The target was aminopeptidase N from Gammaproteobacteria.

Target sequence: MQKKDKEKVFGGDWTEEQFREFMLVESYDGTDKDFISGIRAYRHMLPETFAQFVAQFKAEGHNLSAADLEGKTLVQTLASHAQGVEYAEILKAAGAQ

Starting minibinder sequence: SMRRALRRLIRLLESMDNPVLQEIARALKKNPDPNDPEVIELIRFAIEILKKQGIDAEELFNQ

A model of the two together, with the target as the first chain:
């Protein structure tokens, strides 16, 4: 590198602070906040980014097996979506049920 | 109007030094349909983040 300052315009990696915005959610109907967080991350992240999120989510003590009010876990919910199968596999690889 | 409120929210988000809010603004500009569940979720997400920073953006939608 000939310069100390690298181009940050493409900043492809997310910071811990950015991931935390997805973890500090509100629940208005009693649904587990960890379930809400996981669904929100799925809606907005590519699989690579979601894998980074899941690793931090687990490391910060959140529940990867969080369920909705009907008892469906994140894995069960995402696996039922055509686009969610890869995300469900990421969760399972991290230890989710 | 809802479209006017959404446009004002987008401008506010773009002015914030917060990468998550900037990404939400970009997504809202691509699909500004206030009846789309994805748009409604993005608005809710943005309002939650702004509230933690002391900004009450719900007022944009109560008029």
């Amino acid at each position: 590198m000939q310069k100390k300052d690298k181009e940050k315009v493409f900043g492809g990696d997310w910071t811990e602070e950015q991931f935390r915005e997805f973890m500090l959610v509100e629940s208005y109907d009693g649904t587990d906040k960890d379930f809400i967080s996981g669904i929100r991350a799925y809606r907005h992240m590519l699989p690579e980014t979601f894998a980074q999120f899941v690793a931090q989510f687990k490391a910060e003590g959140h529940n990867l097996s969080a369920a909705d009010l009907e008892g469906k876990t994140l894995v069960q919910t995402l696996a039922s979506h055509a686009q969610g199968v890869e995300y469900a596999e990421i969760l399972k690889a991290a230890g989710a049920q | 109007s809802m479209r006017r409120a959404l446009r004002r929210l987008i401008r506010l988000l773009e002015s914030m030094d917060n990468p998550v809010l900037q990404e939400i603004a970009r997504a809202l500009k691509k699909n500004p349909d206030p009846n789309d569940p994805e748009v409604i979720e993005l608005i809710r997400f943005a309002i939650e983040i702004l509230k933690k920073q002391g900004i009450d953006a719900e007022e944009l939608f109560n008029q």

All structures and outcomes here were computed rather than measured, so real binding may differ.

The first candidate carried E41D, in the binder's third helix, and ranked far better than the start, becoming the incumbent. The starting design could not be placed reliably on the target, whereas D41 packed against target R40 and formed salt bridges with target R40 and R43. The charge was unchanged, so the shorter side chain probably held its carboxylate in a better position for these arginines.

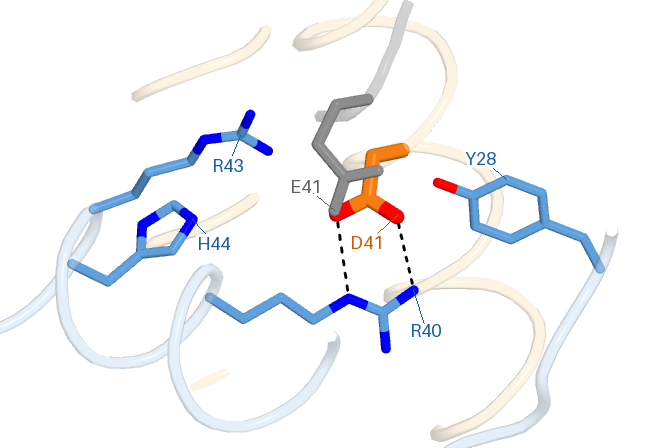
E41D near target Y28, R40, R43 and H44, with the old side chain in gray, the new one in orange and target residues in blue. Dashes in these pictures mark polar contacts in a single prediction; a bond that most other predictions lack is treated as absent in the text.

F45H and K52R, both in helix 3, were predicted to weaken binding greatly. In the incumbent, F45 rested against target E21, F22 and R40, and K52 hydrogen bonded to the backbone of target L24. The candidate had no dependable binding mode. A smaller, more polar histidine may have been a poor substitute for the phenyl ring, though the pairing left the cause open.

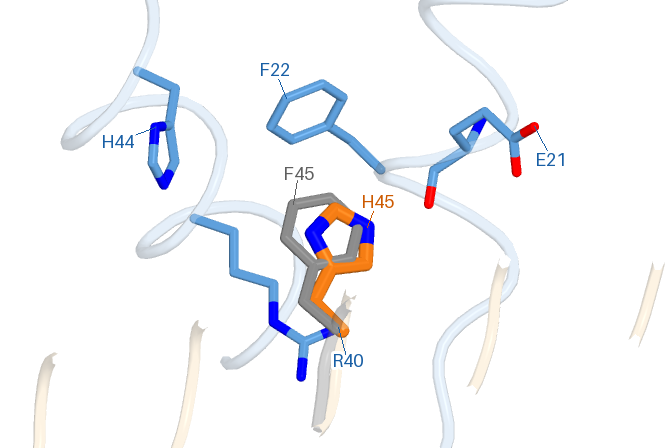
F45H laid onto the incumbent's pose, beside target E21, F22, R40 and H44.

With F45I and E48R, the design ranked far worse, and its position on the target became uncertain. Binder E48, also in helix 3, had formed a salt bridge with target R40 and a hydrogen bond to the backbone of target E26, packing against that residue despite their like charges. Arginine would be expected to repel R40, and branched isoleucine cannot reproduce a flat ring, so either edit could have been responsible.

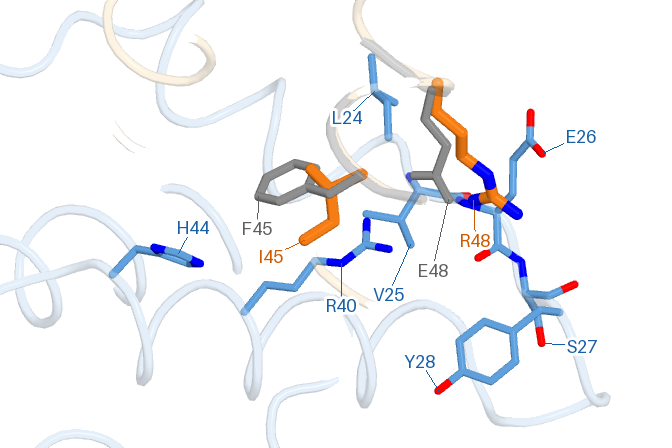
F45I and E48R overlaid on the incumbent's pose, with target L24 through Y28, R40 and H44.

Pairing D41S with E48R made predicted binding much weaker, again without a trustworthy pose. These edits removed the carboxylates that had met target R40 and added a positive charge nearby. The result suggested that this basic patch needed acidic partners, but did not separate the edits.

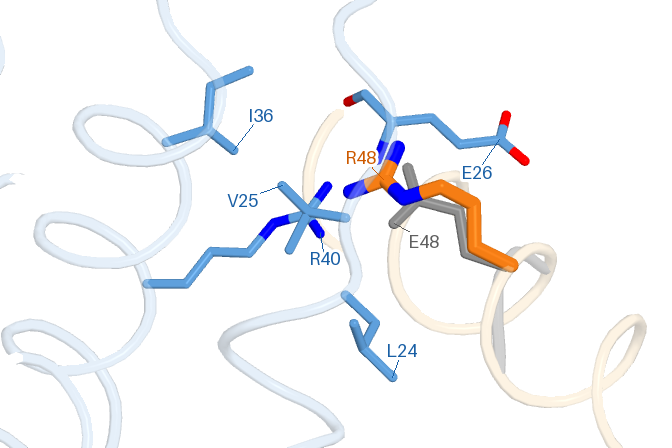
E48R placed on the incumbent's pose, among target L24, V25, E26, I36 and R40.

The next candidate combined L42S and F45Y in helix 3, and its predicted affinity was far lower. Binder L42 had only grazed target H44, while F45 had been well packed. A tyrosine hydroxyl may have been hard to accommodate there, but the candidate docked too uncertainly for its contacts to show this.

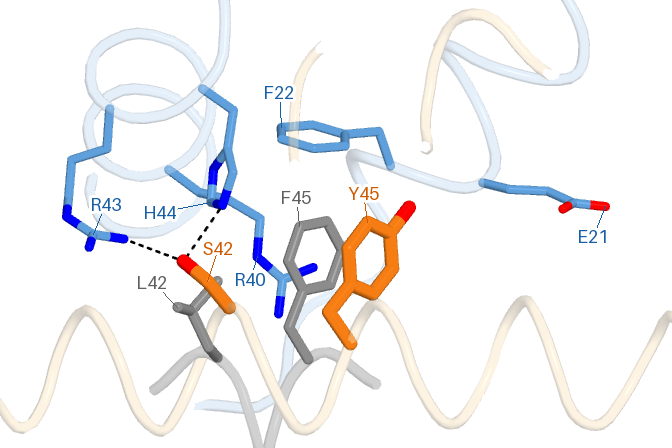
L42S and F45Y with target E21, F22, R40, R43 and H44.

P19Y in helix 2, together with I49R in helix 3, was predicted to impair binding severely. Binder P19 had lain against target F10 and Q18, and I49 against target E21. Although arginine could in principle pair with that glutamate, no reliable complex emerged. Losing compact nonpolar packing at either position was a possible cause.

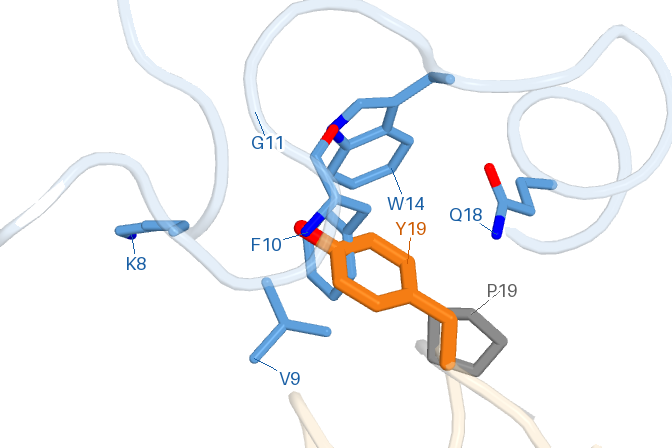
P19Y superimposed on the incumbent's pose, near target V9, F10, W14 and Q18.

The single edit R44L, in helix 3, ranked worse. Leucine packed against target Y28 as arginine had, but the hydrogen bond from binder K52 to the backbone of target L24 disappeared. Keeping the local contact was apparently not enough, and the cost may have arisen farther along the helix.

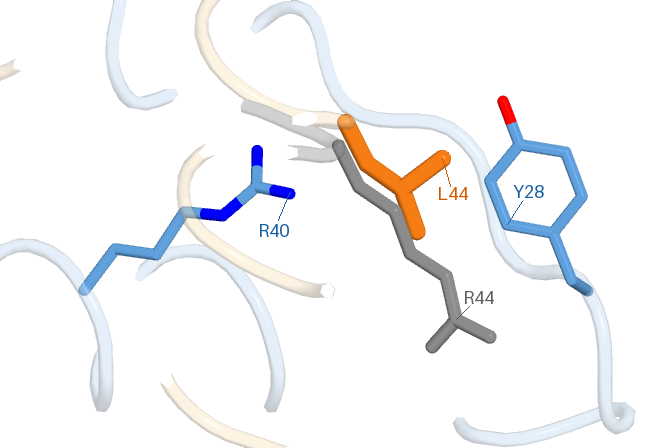
R44L beside target Y28 and R40.

E23L, in helix 2, was predicted to strengthen binding and joined E41D in the incumbent. The glutamate had packed only against target F10, whereas leucine reached target F10, W14 and H44. A nonpolar side chain plausibly suited this cluster of rings better than a carboxylate. Elsewhere, binder L42 settled against target H44, and binder E48 gained a hydrogen bond to target Y28.

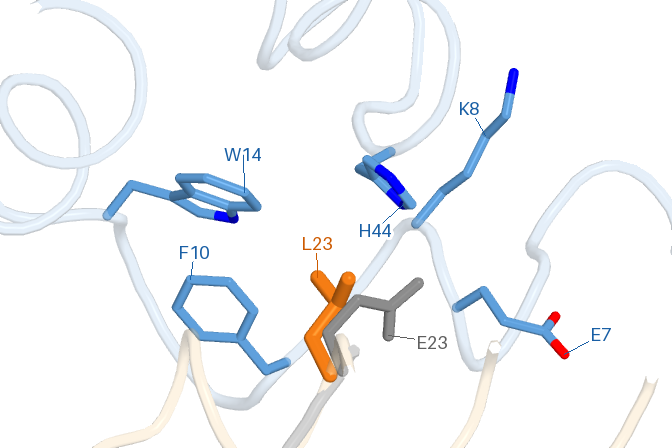
E23L among target E7, K8, F10, W14 and H44.

At the same position, L23S gave much lower predicted affinity. Serine touched target H44 and hydrogen bonded to it, but no longer reached target F10 or W14, and binder L42 lost its packing against H44. Taken with the glutamate result, this suggested that position 23 needed nonpolar bulk more than a polar interaction.

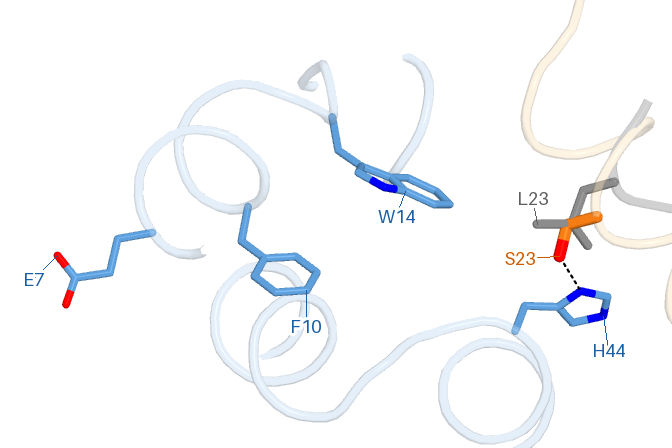
L23S facing target E7, F10, W14 and H44.

A27Y, a turn farther along helix 2, ranked far worse than the incumbent. Alanine and tyrosine alike made only marginal contact with target H44, so the contacts did not explain the drop.

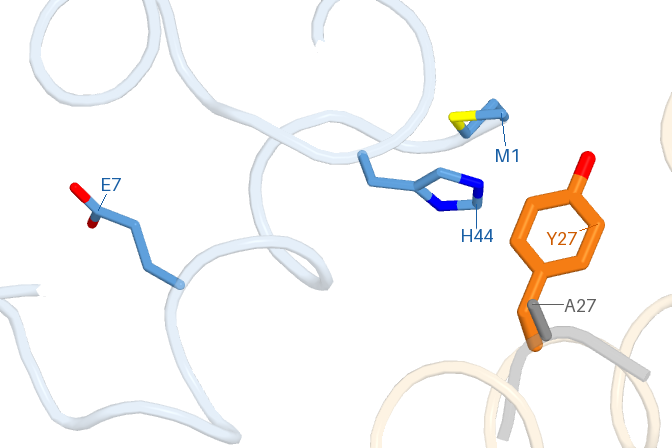
A27Y with target M1, E7 and H44.

For P19L combined with E38G, predicted binding was far weaker. Binder L19 kept the contact with target Q18 but exchanged target F10 for V9. In helix 3, binder E38 had packed against target R43 and formed a salt bridge with it, while glycine scarcely reached it. That loss, along with glycine's tendency to destabilize helices, offered a likely explanation, although P19L could also have contributed.

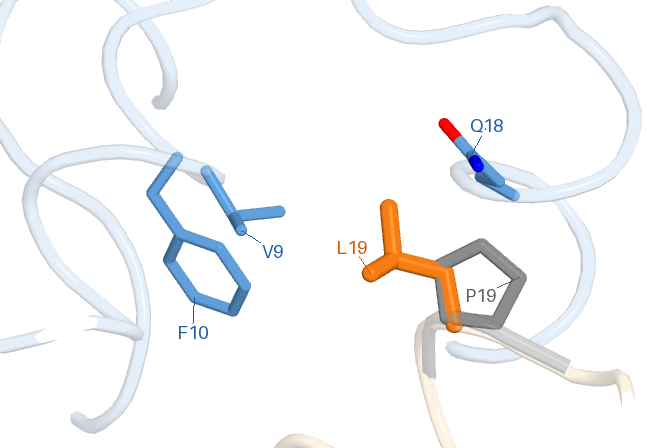
P19L next to target V9, F10 and Q18.

L42D and K52R together were predicted to improve binding greatly, and both were carried into the incumbent. Where leucine had simply packed against target H44, D42 hydrogen bonded to it and formed a salt bridge with target R43. Binder R52 preserved the lysine's salt bridge with target E21 and its hydrogen bond to the backbone of target L24, and added packing against L24. Binder F45 also gained contact with target H44.

Both edits appeared to complement their surroundings, so neither could take sole credit. The presence of K52R here did make F45H the likelier culprit in their earlier pairing.

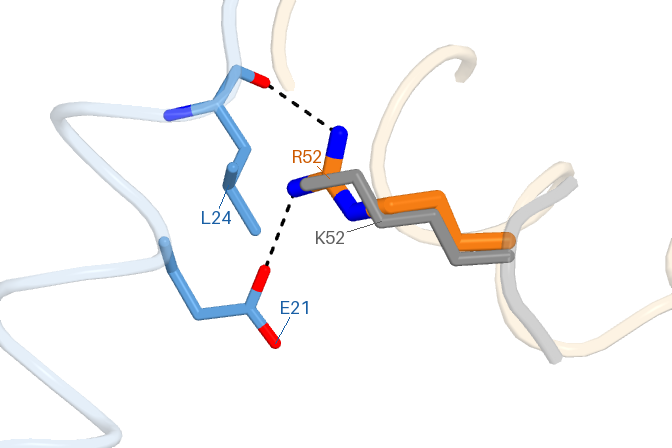
K52R alongside target E21 and L24.

A candidate with E38K and F45Y ranked far worse. Binder K38 still packed against target R43, though it brought a positive charge to a basic patch. Y45 kept target F22 and R40 but lost the phenylalanine's contacts with target E21 and H44. Charge repulsion, reduced ring packing or both may have been at work.

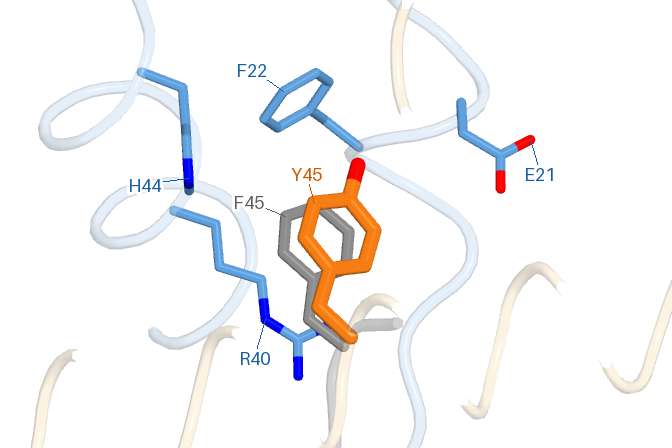
F45Y amid target E21, F22, R40 and H44.

R44Q and N62Q left predicted affinity about the same, and the incumbent was retained. Binder Q44 packed against target Y28 and hydrogen bonded to it, while binder E48 lost its own bond to Y28, possibly an even trade. Position 62, in a binder loop, made no lasting contact with the target as either residue.

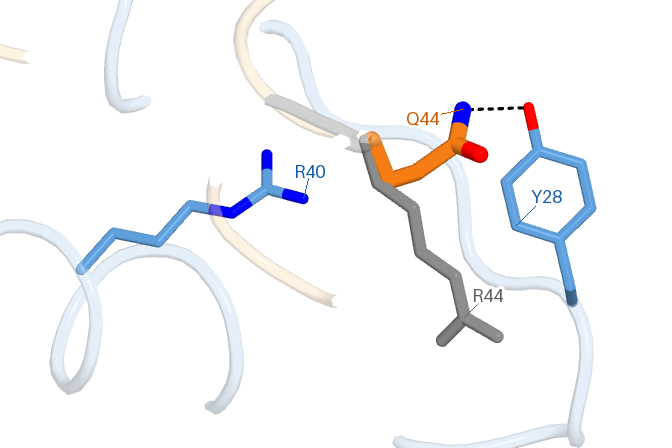
R44Q near target Y28 and R40.

With P19Y and E48Y, predicted binding was essentially unchanged, and neither edit was kept. The incumbent's P19 touched only target Q18, whereas Y19 also reached target V9, F10 and W14. Binder Y48 lay along target L24, V25 and E26. It removed the like-charge pairing with E26, but gave up the salt bridge to target R40 and the hydrogen bonds to target Y28 and the E26 backbone. Binder R52 also lost its bond to the backbone of target L24.

Broader packing may have offset the lost polar contacts. The tolerance of P19Y here also cast suspicion on I49R in their earlier pairing.

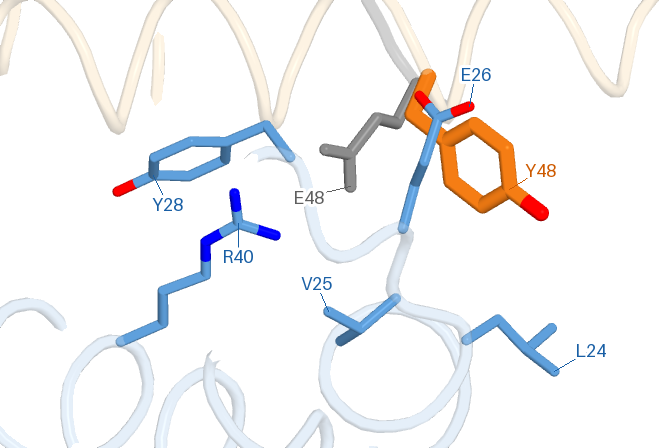
E48Y with target L24, V25, E26, Y28 and R40.

Q22R with E38Y ranked about level with the incumbent, which stayed in place. Binder position 22, in helix 2, had no consistent target contact before or after. Y38 maintained the packing against target R43 and added a hydrogen bond to it involving the backbone, while binder E48 lost its bond to the backbone of target E26. An acid at position 38 thus seemed dispensable, at least with binder D41 and D42 already serving R43.

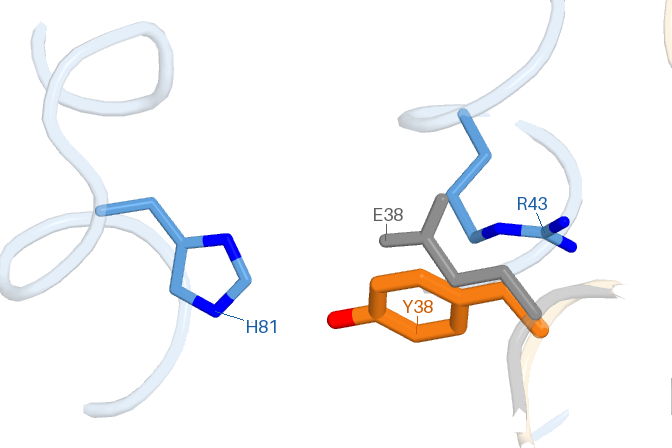
E38Y beside target R43 and H81.

D41E combined with F45Y was predicted to weaken binding sharply. Binder E41 retained the salt bridge with target R40 and hydrogen bonded to target Y28, but no longer paired with target R43. Y45 again lacked the contacts with target E21 and H44. Elsewhere, binder K30 came against target D5, and binder E48 lost its bond to Y28. Both edits echoed earlier poor outcomes, and their shares could not be separated.

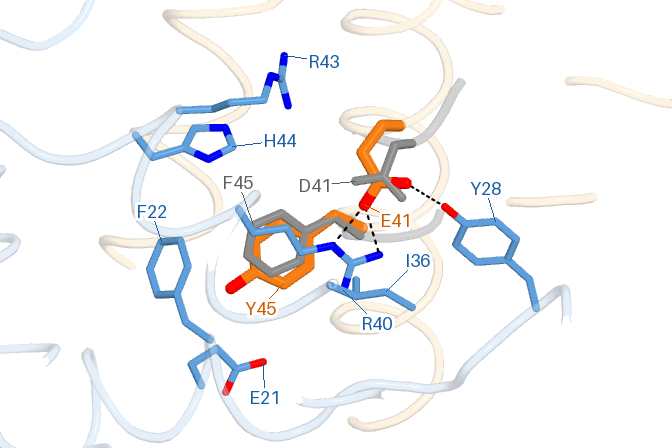
D41E and F45Y among target E21, F22, Y28, R40, R43 and H44.

The best design overall carried E23L, E41D, L42D and K52R. It ranked far better than the start and had a confidently predicted interface.

Final minibinder sequence: SMRRALRRLIRLLESMDNPVLQLIARALKKNPDPNDPEVIDDIRFAIEILKRQGIDAEELFNQ

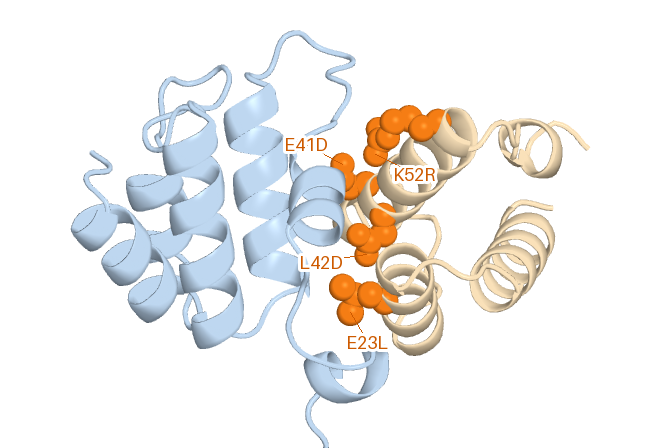
The whole final complex, with the target in pale blue, the binder in pale orange and the side chains that differ from the start as orange spheres.

The predictions favored a binder whose third helix matched the target's charges. Aspartates at binder positions 41 and 42 served the patch of target R40, R43 and H44, while binder K51 and R52 paired with target E26 and E21, respectively. Between these groups, binder F45 packed against target E21, F22, R40 and H44, with I49 also against E21. Binder E48 linked target R40 to the loop bearing E26 and Y28, though tyrosine was tolerated there alongside P19Y. At binder position 44, arginine or glutamine fared better than leucine. On helix 2, the preference was for nonpolar packing, with L23 against target F10, W14 and H44, supported by V20 against target Q18, E21 and F22 and by P19 against Q18.

The predictions argued against serine or glutamate at binder position 23, tyrosine at 27 and the longer acid at 41. Every candidate that replaced F45 ranked far worse, as did those with glycine or lysine at 38 or arginine at 48 or 49. Those edits always came with a second one, so they were probable liabilities rather than isolated causes.